# Designing a minibinder against an Opisthorchiidae dynein light chain

The target was a dynein light chain from Opisthorchiidae.

Target sequence: MSEETQQRAVVKSAVMSEEMLNEAIYISADVVKKHKKQKKIAEEVKKAMDKKYGPTWHCVVGKDYGSFVTFDAKNLLFFYLDDQAILLFKRG

Starting binder sequence: GEEEPERIVIRFRGIALAILAKSRQLSDNRREYTFTVDDEELAFLRELLAEEPDGWIKVYVKDRTSRMLARILPGNRVELVEEPAQ

Here is the predicted structure of the unmutated complex.
């Protein structure tokens, strides 16, 4: 058993329904377990959100960055998943 | 049934634990989830349970939230069991 059975998320900013927030964290945790490269993580999280909730989602993954984006109403999440900062929002 | 890994999410006060838990079906068709946590995650769960005196917590699993009875066991082990049907 490895300590990789758990991941901790800290929500910094969320304008999102409770159910969508839970799903976004679930998807992100799954993707981060499967992929190591930040660009691939961003791609897979975006694709999963597009598939479930419709286009057009955008995802940025990094260690430490500032961001400011325009987003469609009730479709923004910024959180840390362990040491990865994940910005997820719908626009377009 | 057999132990199978399933991802669960537990949220409390802006923090979420995403856990790949062992899961199995009990003889009465409820699911049981088991996992081990470190001391920080254990403290998080104890704070959550302090606000849930009956031991029932909300757990997100595969597009749905379920209520589960939580037990903290020796060795930082945690057991969650789904609410009985009805």
């Amino acid at each position: 058993m490895s300590e990789e059975t758990q991941q901790r998320a800290v929500v910094k900013s969320a304008v999102m329904s409770e159910e969508m927030l839970n799903e976004a964290i679930y998807i992100s945790a799954d993707v981060v377990k499967k992929h190591k490269k930040q660009k691939k993580i961003a791609e897979e999280v975006k694709k999963a959100m597009d598939k479930k909730y419709g286009p057009t989602w955008h995802c940025v993954v990094g260690k430490d960055y500032g961001s400011f984006v325009t987003f469609d109403a009730k479709n923004l999440l910024f959180f840390y998943l362990d040491d990865q900062a994940i910005l997820l929002f719908k626009r377009g | 049934g057999e132990e199978e890994p399933e991802r669960i999410v537990i949220r409390f006060r802006g923090i979420a634990l995403a856990i790949l838990a062992k899961s199995r079906q009990l003889s009465d068709n409820r699911r049981e989830y088991t996992f081990t946590v470190d001391d920080e995650e254990l403290a998080f769960l104890r704070e959550l349970l302090a606000e849930e005196p009956d031991g029932w917590i909300k757990v997100y699993v595969k597009d749905r939230t379920s209520r589960m009875l939580a037990r903290i066991l020796p060795g930082n082990r945690v057991e969650l069991v789904e609410e009985p049907a009805q």

All structures and outcomes here were computed predictions, with no measured affinities behind them.

## Round 1: D38R, E40K and Y60L

Together, the binder changes D38R, E40K and Y60L were predicted to weaken binding. On the binder's fourth strand, Y60 had rested against target N22, E23 and Y26 and hydrogen-bonded to E23; leucine kept only the N22 and Y26 contacts. In the first helix, E40K replaced a salt bridge to target R8 with two positive charges side by side. Loop residue R38 engaged target Q6 more fully than aspartate had.

The lost tyrosine contacts and the charge repulsion were both plausible costs, but their effects could not be separated. The starting design remained the incumbent, the best design so far.

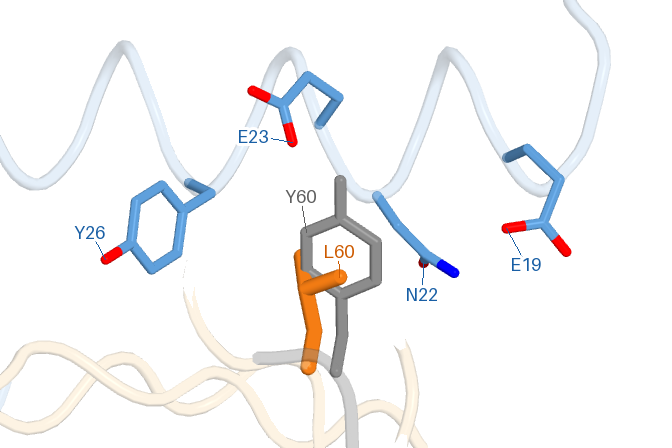
Binder change Y60L, with the old side chain in gray, the new one in orange, and target E19, N22, E23 and Y26 in blue. Here and below, any dashes link polar atoms that lie close in one sampled model; some don't hold up in repeat predictions, and the text doesn't count them.

## Round 2: A18V

A18V, on the binder's second strand, was predicted to strengthen binding. Alanine had offered only a backbone hydrogen bond with target Q7. Valine preserved that bond and added side-chain contact with target Q7 and A29. Its two extra methyl groups probably filled spare room beside the target helix, and its branched shape generally suits a strand. A18V was carried forward.

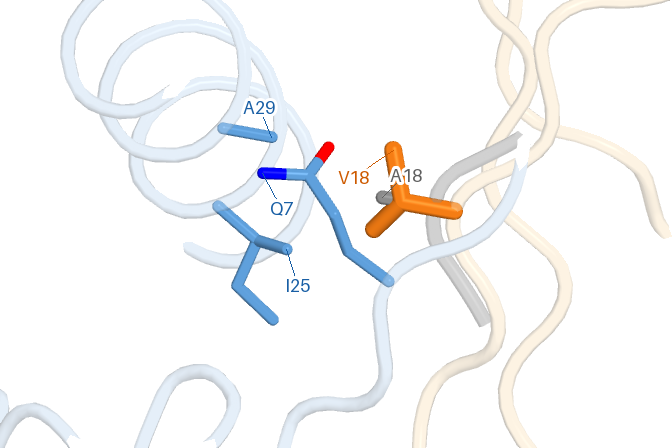
Binder change A18V beside target Q7, I25 and A29.

## Round 3: A16L

On the same strand, A16L was predicted to weaken binding. The binder's alanine had paired with the backbone of target A9 and touched target I25. Leucine did both and also reached target L21, but binder R11 lost its own contact with that residue. The larger side chain may have competed for space that a neighbor already used. The incumbent kept A16.

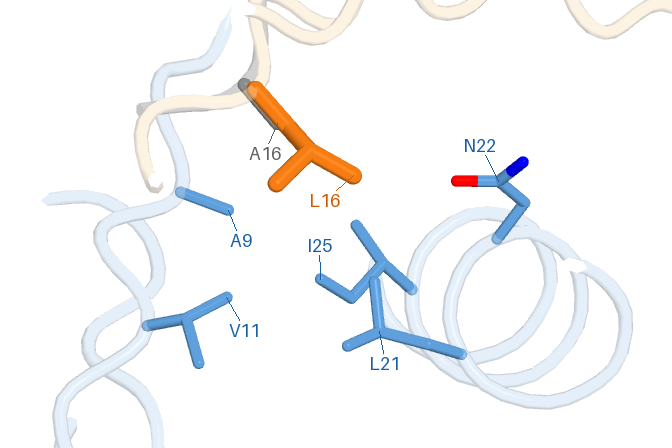
Binder change A16L among target A9, V11, L21, N22 and I25.

## Round 4: I15M, A16M and D63E

The combination of I15M, A16M and D63E was predicted to weaken binding greatly. In the incumbent, second-strand residues I15 and A16 lay against target R8 and I25, respectively, while loop residue D63 formed a salt bridge with target K52.

The variant could not be placed reliably on the target, so its contacts were unknown. Crowding at binder position 16 would agree with the A16L result, though either accompanying change could have contributed. None was kept.

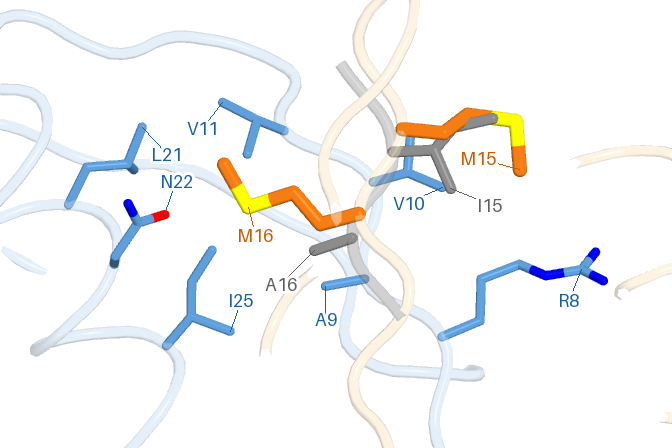
Binder changes A16M and I15M with target R8, A9, L21 and I25.

## Round 5: E41L

E41L, in the binder's first helix, left predicted binding about the same. Leucine touched target Q6 as glutamate had, suggesting that this contact did not need a charge. A few contacts elsewhere disappeared, including those of binder I19 and T36 with target Q6, without an evident net cost. E41 stayed.

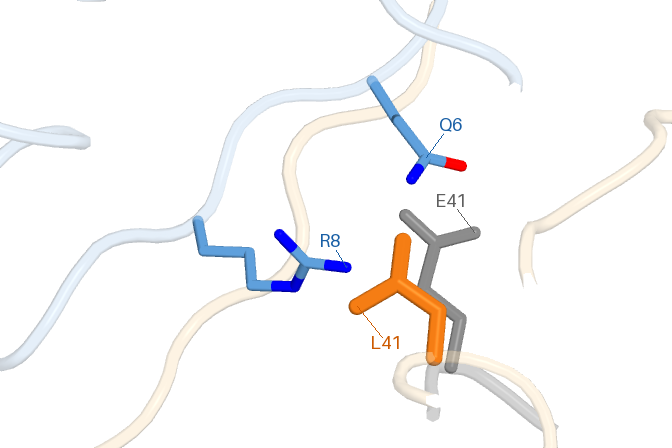
Binder change E41L near target Q6 and R8.

## Round 6: V18F

A large weakening of binding was predicted for V18F. Valine on the binder's second strand had fitted against target Q7 and A29, whereas phenylalanine yielded no trustworthy arrangement of the complex. Taken with alanine, this suggested a space of limited size: valine filled it better than a lone methyl group, but an aromatic ring was probably too bulky. The incumbent retained V18.

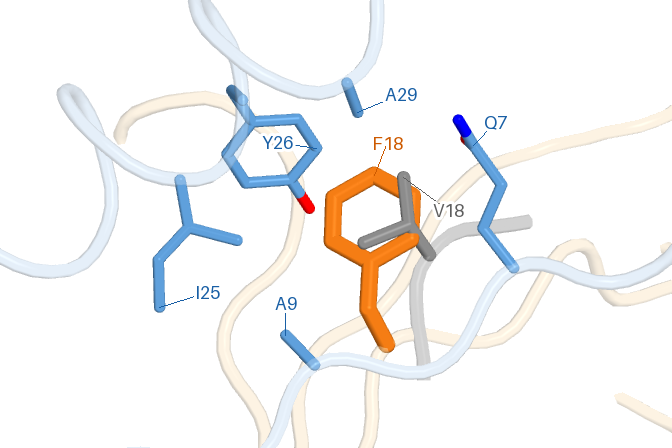
Binder change V18F with target Q7, A9, I25, Y26 and A29.

## Round 7: D63N

The loop change D63N was predicted to make little difference to binding. The binder's aspartate had formed a salt bridge with target K52 while lying near the negative charge of target E23. Neutral asparagine removed that repulsion and met K52 through a hydrogen bond instead. The loss of an attraction and a repulsion may have roughly cancelled. D63 was retained.

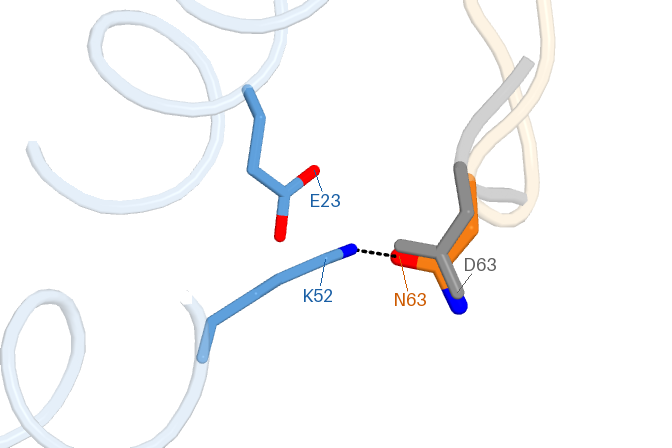
Binder change D63N alongside target E23 and K52.

## Round 8: V9M

With V9M on the binder's first strand, predicted binding was essentially unchanged. Valine had leaned on target Y26, while the longer methionine lay against target N22 and I25. One patch of contact with the helix was apparently traded for another of similar value, and the change was not adopted.

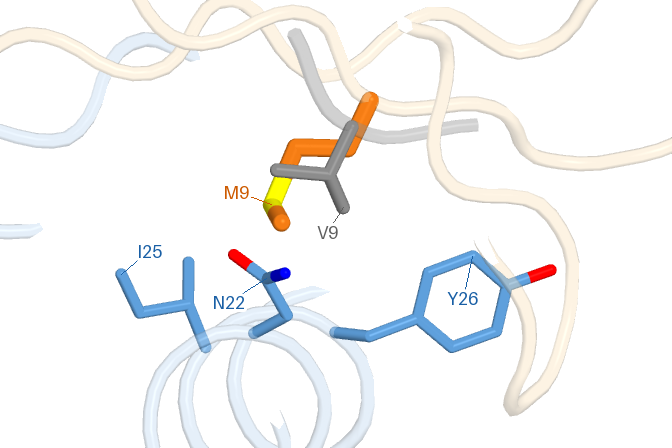
Binder change V9M next to target N22, I25 and Y26.

## Round 9: L17W, D38L and D63Y

Made together, L17W, D38L and D63Y were predicted to weaken binding. On the binder's second strand, L17 had only grazed target Q7, and tryptophan settled against target R8. Loop position 38 had no lasting target contact before or after. D63Y gave up the salt bridge with target K52 and placed a ring against target E23.

Unlike asparagine, tyrosine preserved no bond to K52, which may have mattered, but the cost could not be assigned to one change. The incumbent stood.

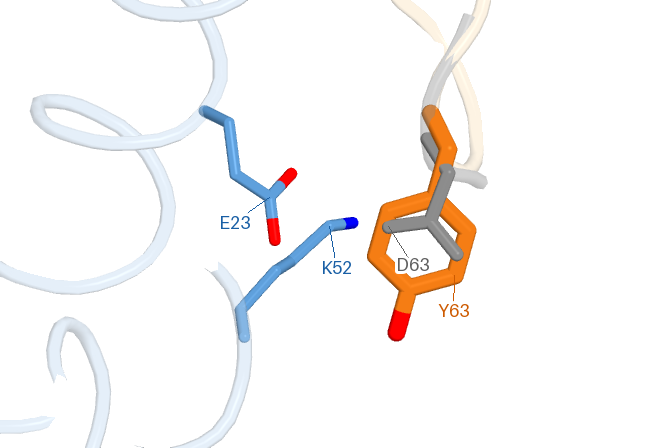
Binder change D63Y with target E23 and K52.

## Round 10: Y60V

Y60V was predicted to weaken binding sharply. The tyrosine on the binder's fourth strand had spanned target N22, E23 and Y26 and made a hydrogen bond to E23. Valine reached only N22. This single change showed the position's importance more clearly than the group containing Y60L had. Both aliphatic replacements seemed to lack the reach and polar tip that suited this face of the target helix. Y60 remained.

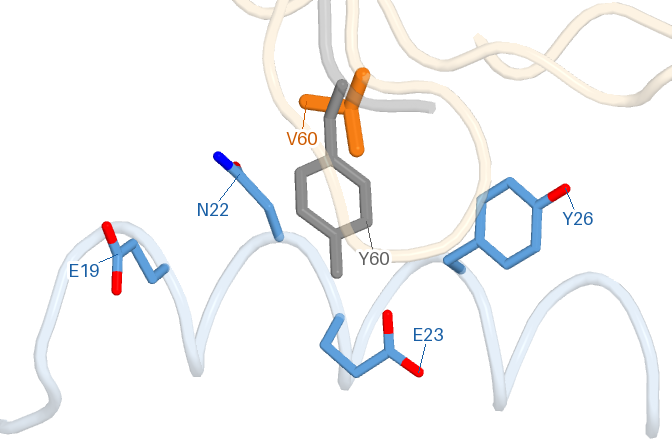
Binder change Y60V beside target E19, N22, E23 and Y26.

## Round 11: I15R

I15R, on the binder's second strand, was predicted to strengthen binding. Isoleucine had lain against target R8, whereas arginine merely brushed target A9, so its own contacts did not explain the gain.

Elsewhere, binder D38 gained a salt bridge with target R8 and binder E41 came into contact with it, although binder A16 lost contact with target I25. Removing isoleucine may have freed the target's arginine to settle among the binder's acidic residues. I15R joined A18V in the incumbent.

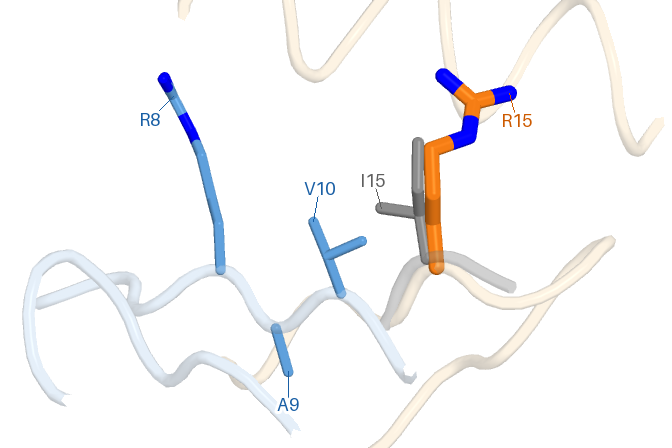
Binder change I15R near target R8, A9 and V10.

## Round 12: R11E, R15K and D63K

Binding was predicted to weaken severely with R11E, R15K and D63K. On the binder's first strand, R11 had formed a salt bridge with target E18, hydrogen-bonded to N22, and stretched across L21, N22 and I25. Glutamate lost all of these and put a negative charge near target E18.

D63K likewise turned attraction to target K52 into repulsion, while binder K15 made only glancing contact. A new salt bridge between binder K58 and target E18 did not compensate. The two charge reversals were the likeliest causes, though neither was tested alone. All three changes were dropped.

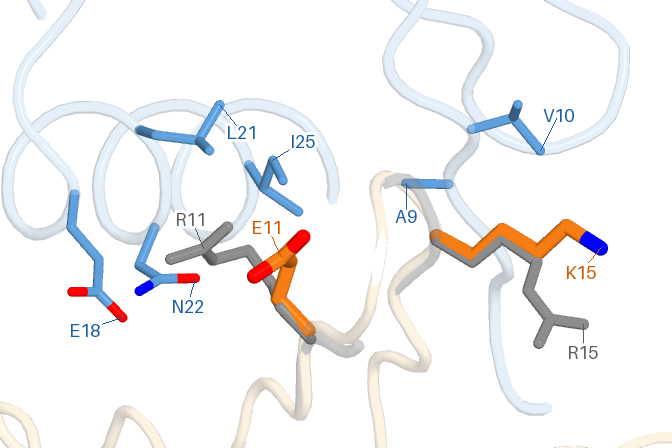
Binder changes R11E and R15K with target A9, V10, E18, L21, N22 and I25.

## Round 13: I19V

I19V had no appreciable effect on predicted binding. At this position on the binder's second strand, both branched side chains touched target Q6, so isoleucine's extra carbon appeared dispensable. The incumbent kept I19.

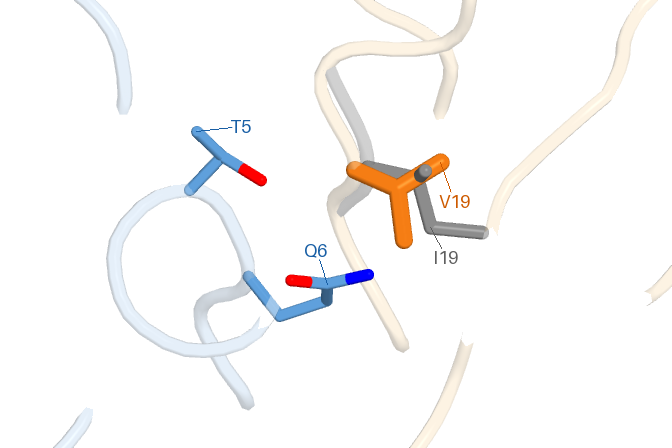
Binder change I19V beside target T5 and Q6.

## Round 14: L20F

Predicted binding held roughly steady with L20F, also on the binder's second strand. Leucine had made a backbone hydrogen bond with target T5. Phenylalanine lost that bond and rested against target E4, in what seemed an even exchange along the target's N-terminal segment. It was not carried forward.

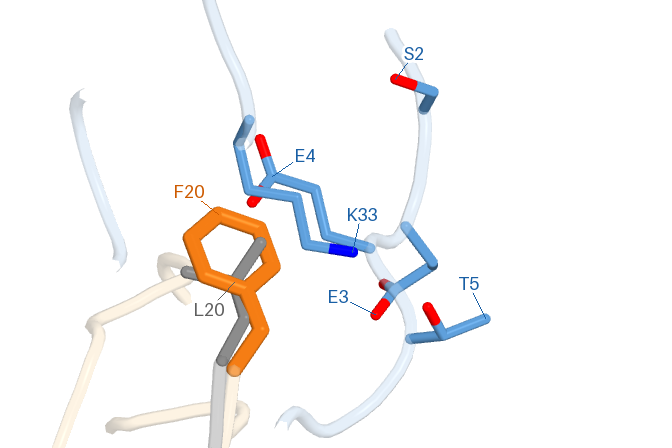
Binder change L20F near target E3, E4, T5 and K33.

## Round 15: E40Y

E40Y, in the binder's first helix, was predicted neither to strengthen nor to weaken binding noticeably. Tyrosine stayed against target R8 but could not reproduce glutamate's salt bridge, and binder E41 lost its packing against that arginine. Binder D38 may have supplied enough negative charge to make a neutral residue tolerable here. The earlier E40K had differed in introducing a repulsion. E40 stayed in place.

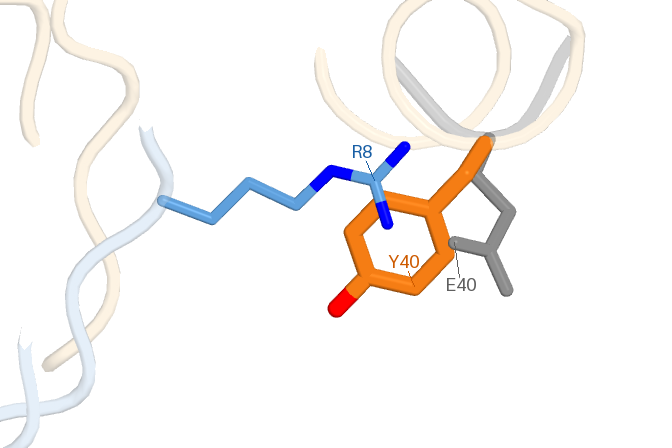
Binder change E40Y with target R8.

## Round 16: E2P, R13G and L20Q

As a group, E2P, R13G and L20Q were predicted to strengthen binding. On the binder's second strand, L20Q exchanged the backbone bond with target T5 for a backbone hydrogen bond to Q6, a hydrogen bond to Q7 and contact with K33. Glutamine's amide can both donate and accept hydrogen bonds, which plausibly suited these polar neighbors.

Binder loop positions 2 and 13 had no persistent target contact in either form. L20Q was thus the most visible explanation, but proline and glycine could have helped by altering the loops' conformations. All three entered the incumbent.

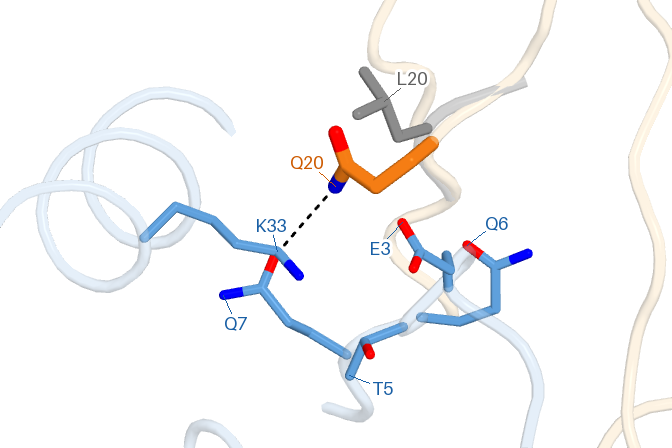
Binder change L20Q among target T5, Q6, Q7 and K33.

## Round 17: E6A

E6A, on the binder's first strand, was predicted to leave binding much as it was. Neither glutamate nor alanine made sustained contact with the target, consistent with a position outside the interface. The incumbent was unchanged.

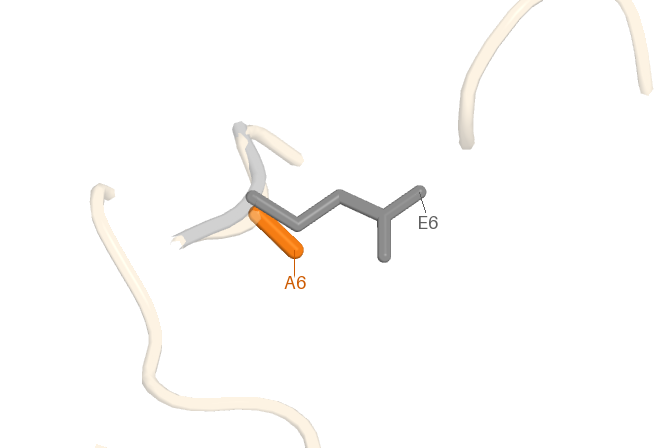
Binder change E6A, with no target residue near enough to be drawn.

## The final design

The best design carried E2P, R13G, I15R, A18V and L20Q. It was predicted to bind far more strongly than the starting design, and its interface was modelled with confidence.

Final binder sequence: GPEEPERIVIRFGGRALVIQAKSRQLSDNRREYTFTVDDEELAFLRELLAEEPDGWIKVYVKDRTSRMLARILPGNRVELVEEPAQ

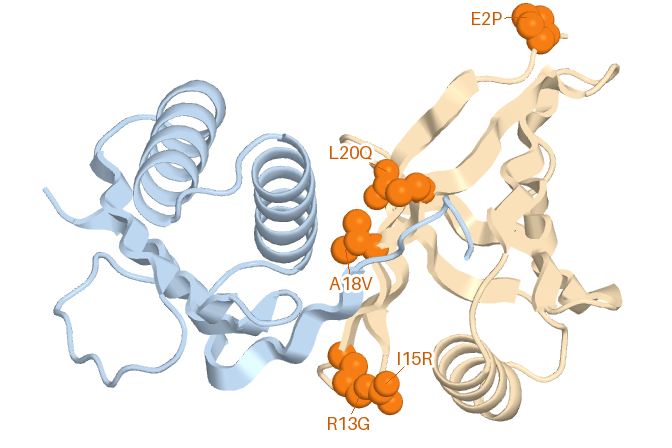
The final complex, with the target in pale blue, the binder in pale orange, and side chains that differ from the start as orange spheres.

## What this target wanted from a binder

The predictions favored a binder strand paired with the target's backbone, with binder G14, A16 and V18 bonded to target V11, A9 and Q7, respectively. Side-chain size mattered along this strand: alanine fared better than leucine at position 16, and valine better than alanine or phenylalanine at 18. Arginine was preferred to isoleucine at 15, probably through an indirect effect. Polar glutamine appeared to suit position 20, though it was never tested alone.

Against the target helix, the predictions favored tyrosine at binder position 60, with its broad ring and hydrogen bond to target E23. Binder R11 and R7 supplied salt bridges to target E18 and D30, respectively, although R7 was never varied. Between them, binder position 9 accepted either valine or methionine.

Around target R8, the best design placed acidic D38, E40 and E41, and single neutral replacements at 40 or 41 were tolerated. Binder position 63 did about equally well with aspartate or asparagine, both of which engaged target K52.

The predictions argued against bulky side chains at binder positions 16 and 18 and smaller aliphatic ones at 60. Less directly, since the evidence came from combined changes, they also disfavored placing like charges opposite target R8, E18 or K52.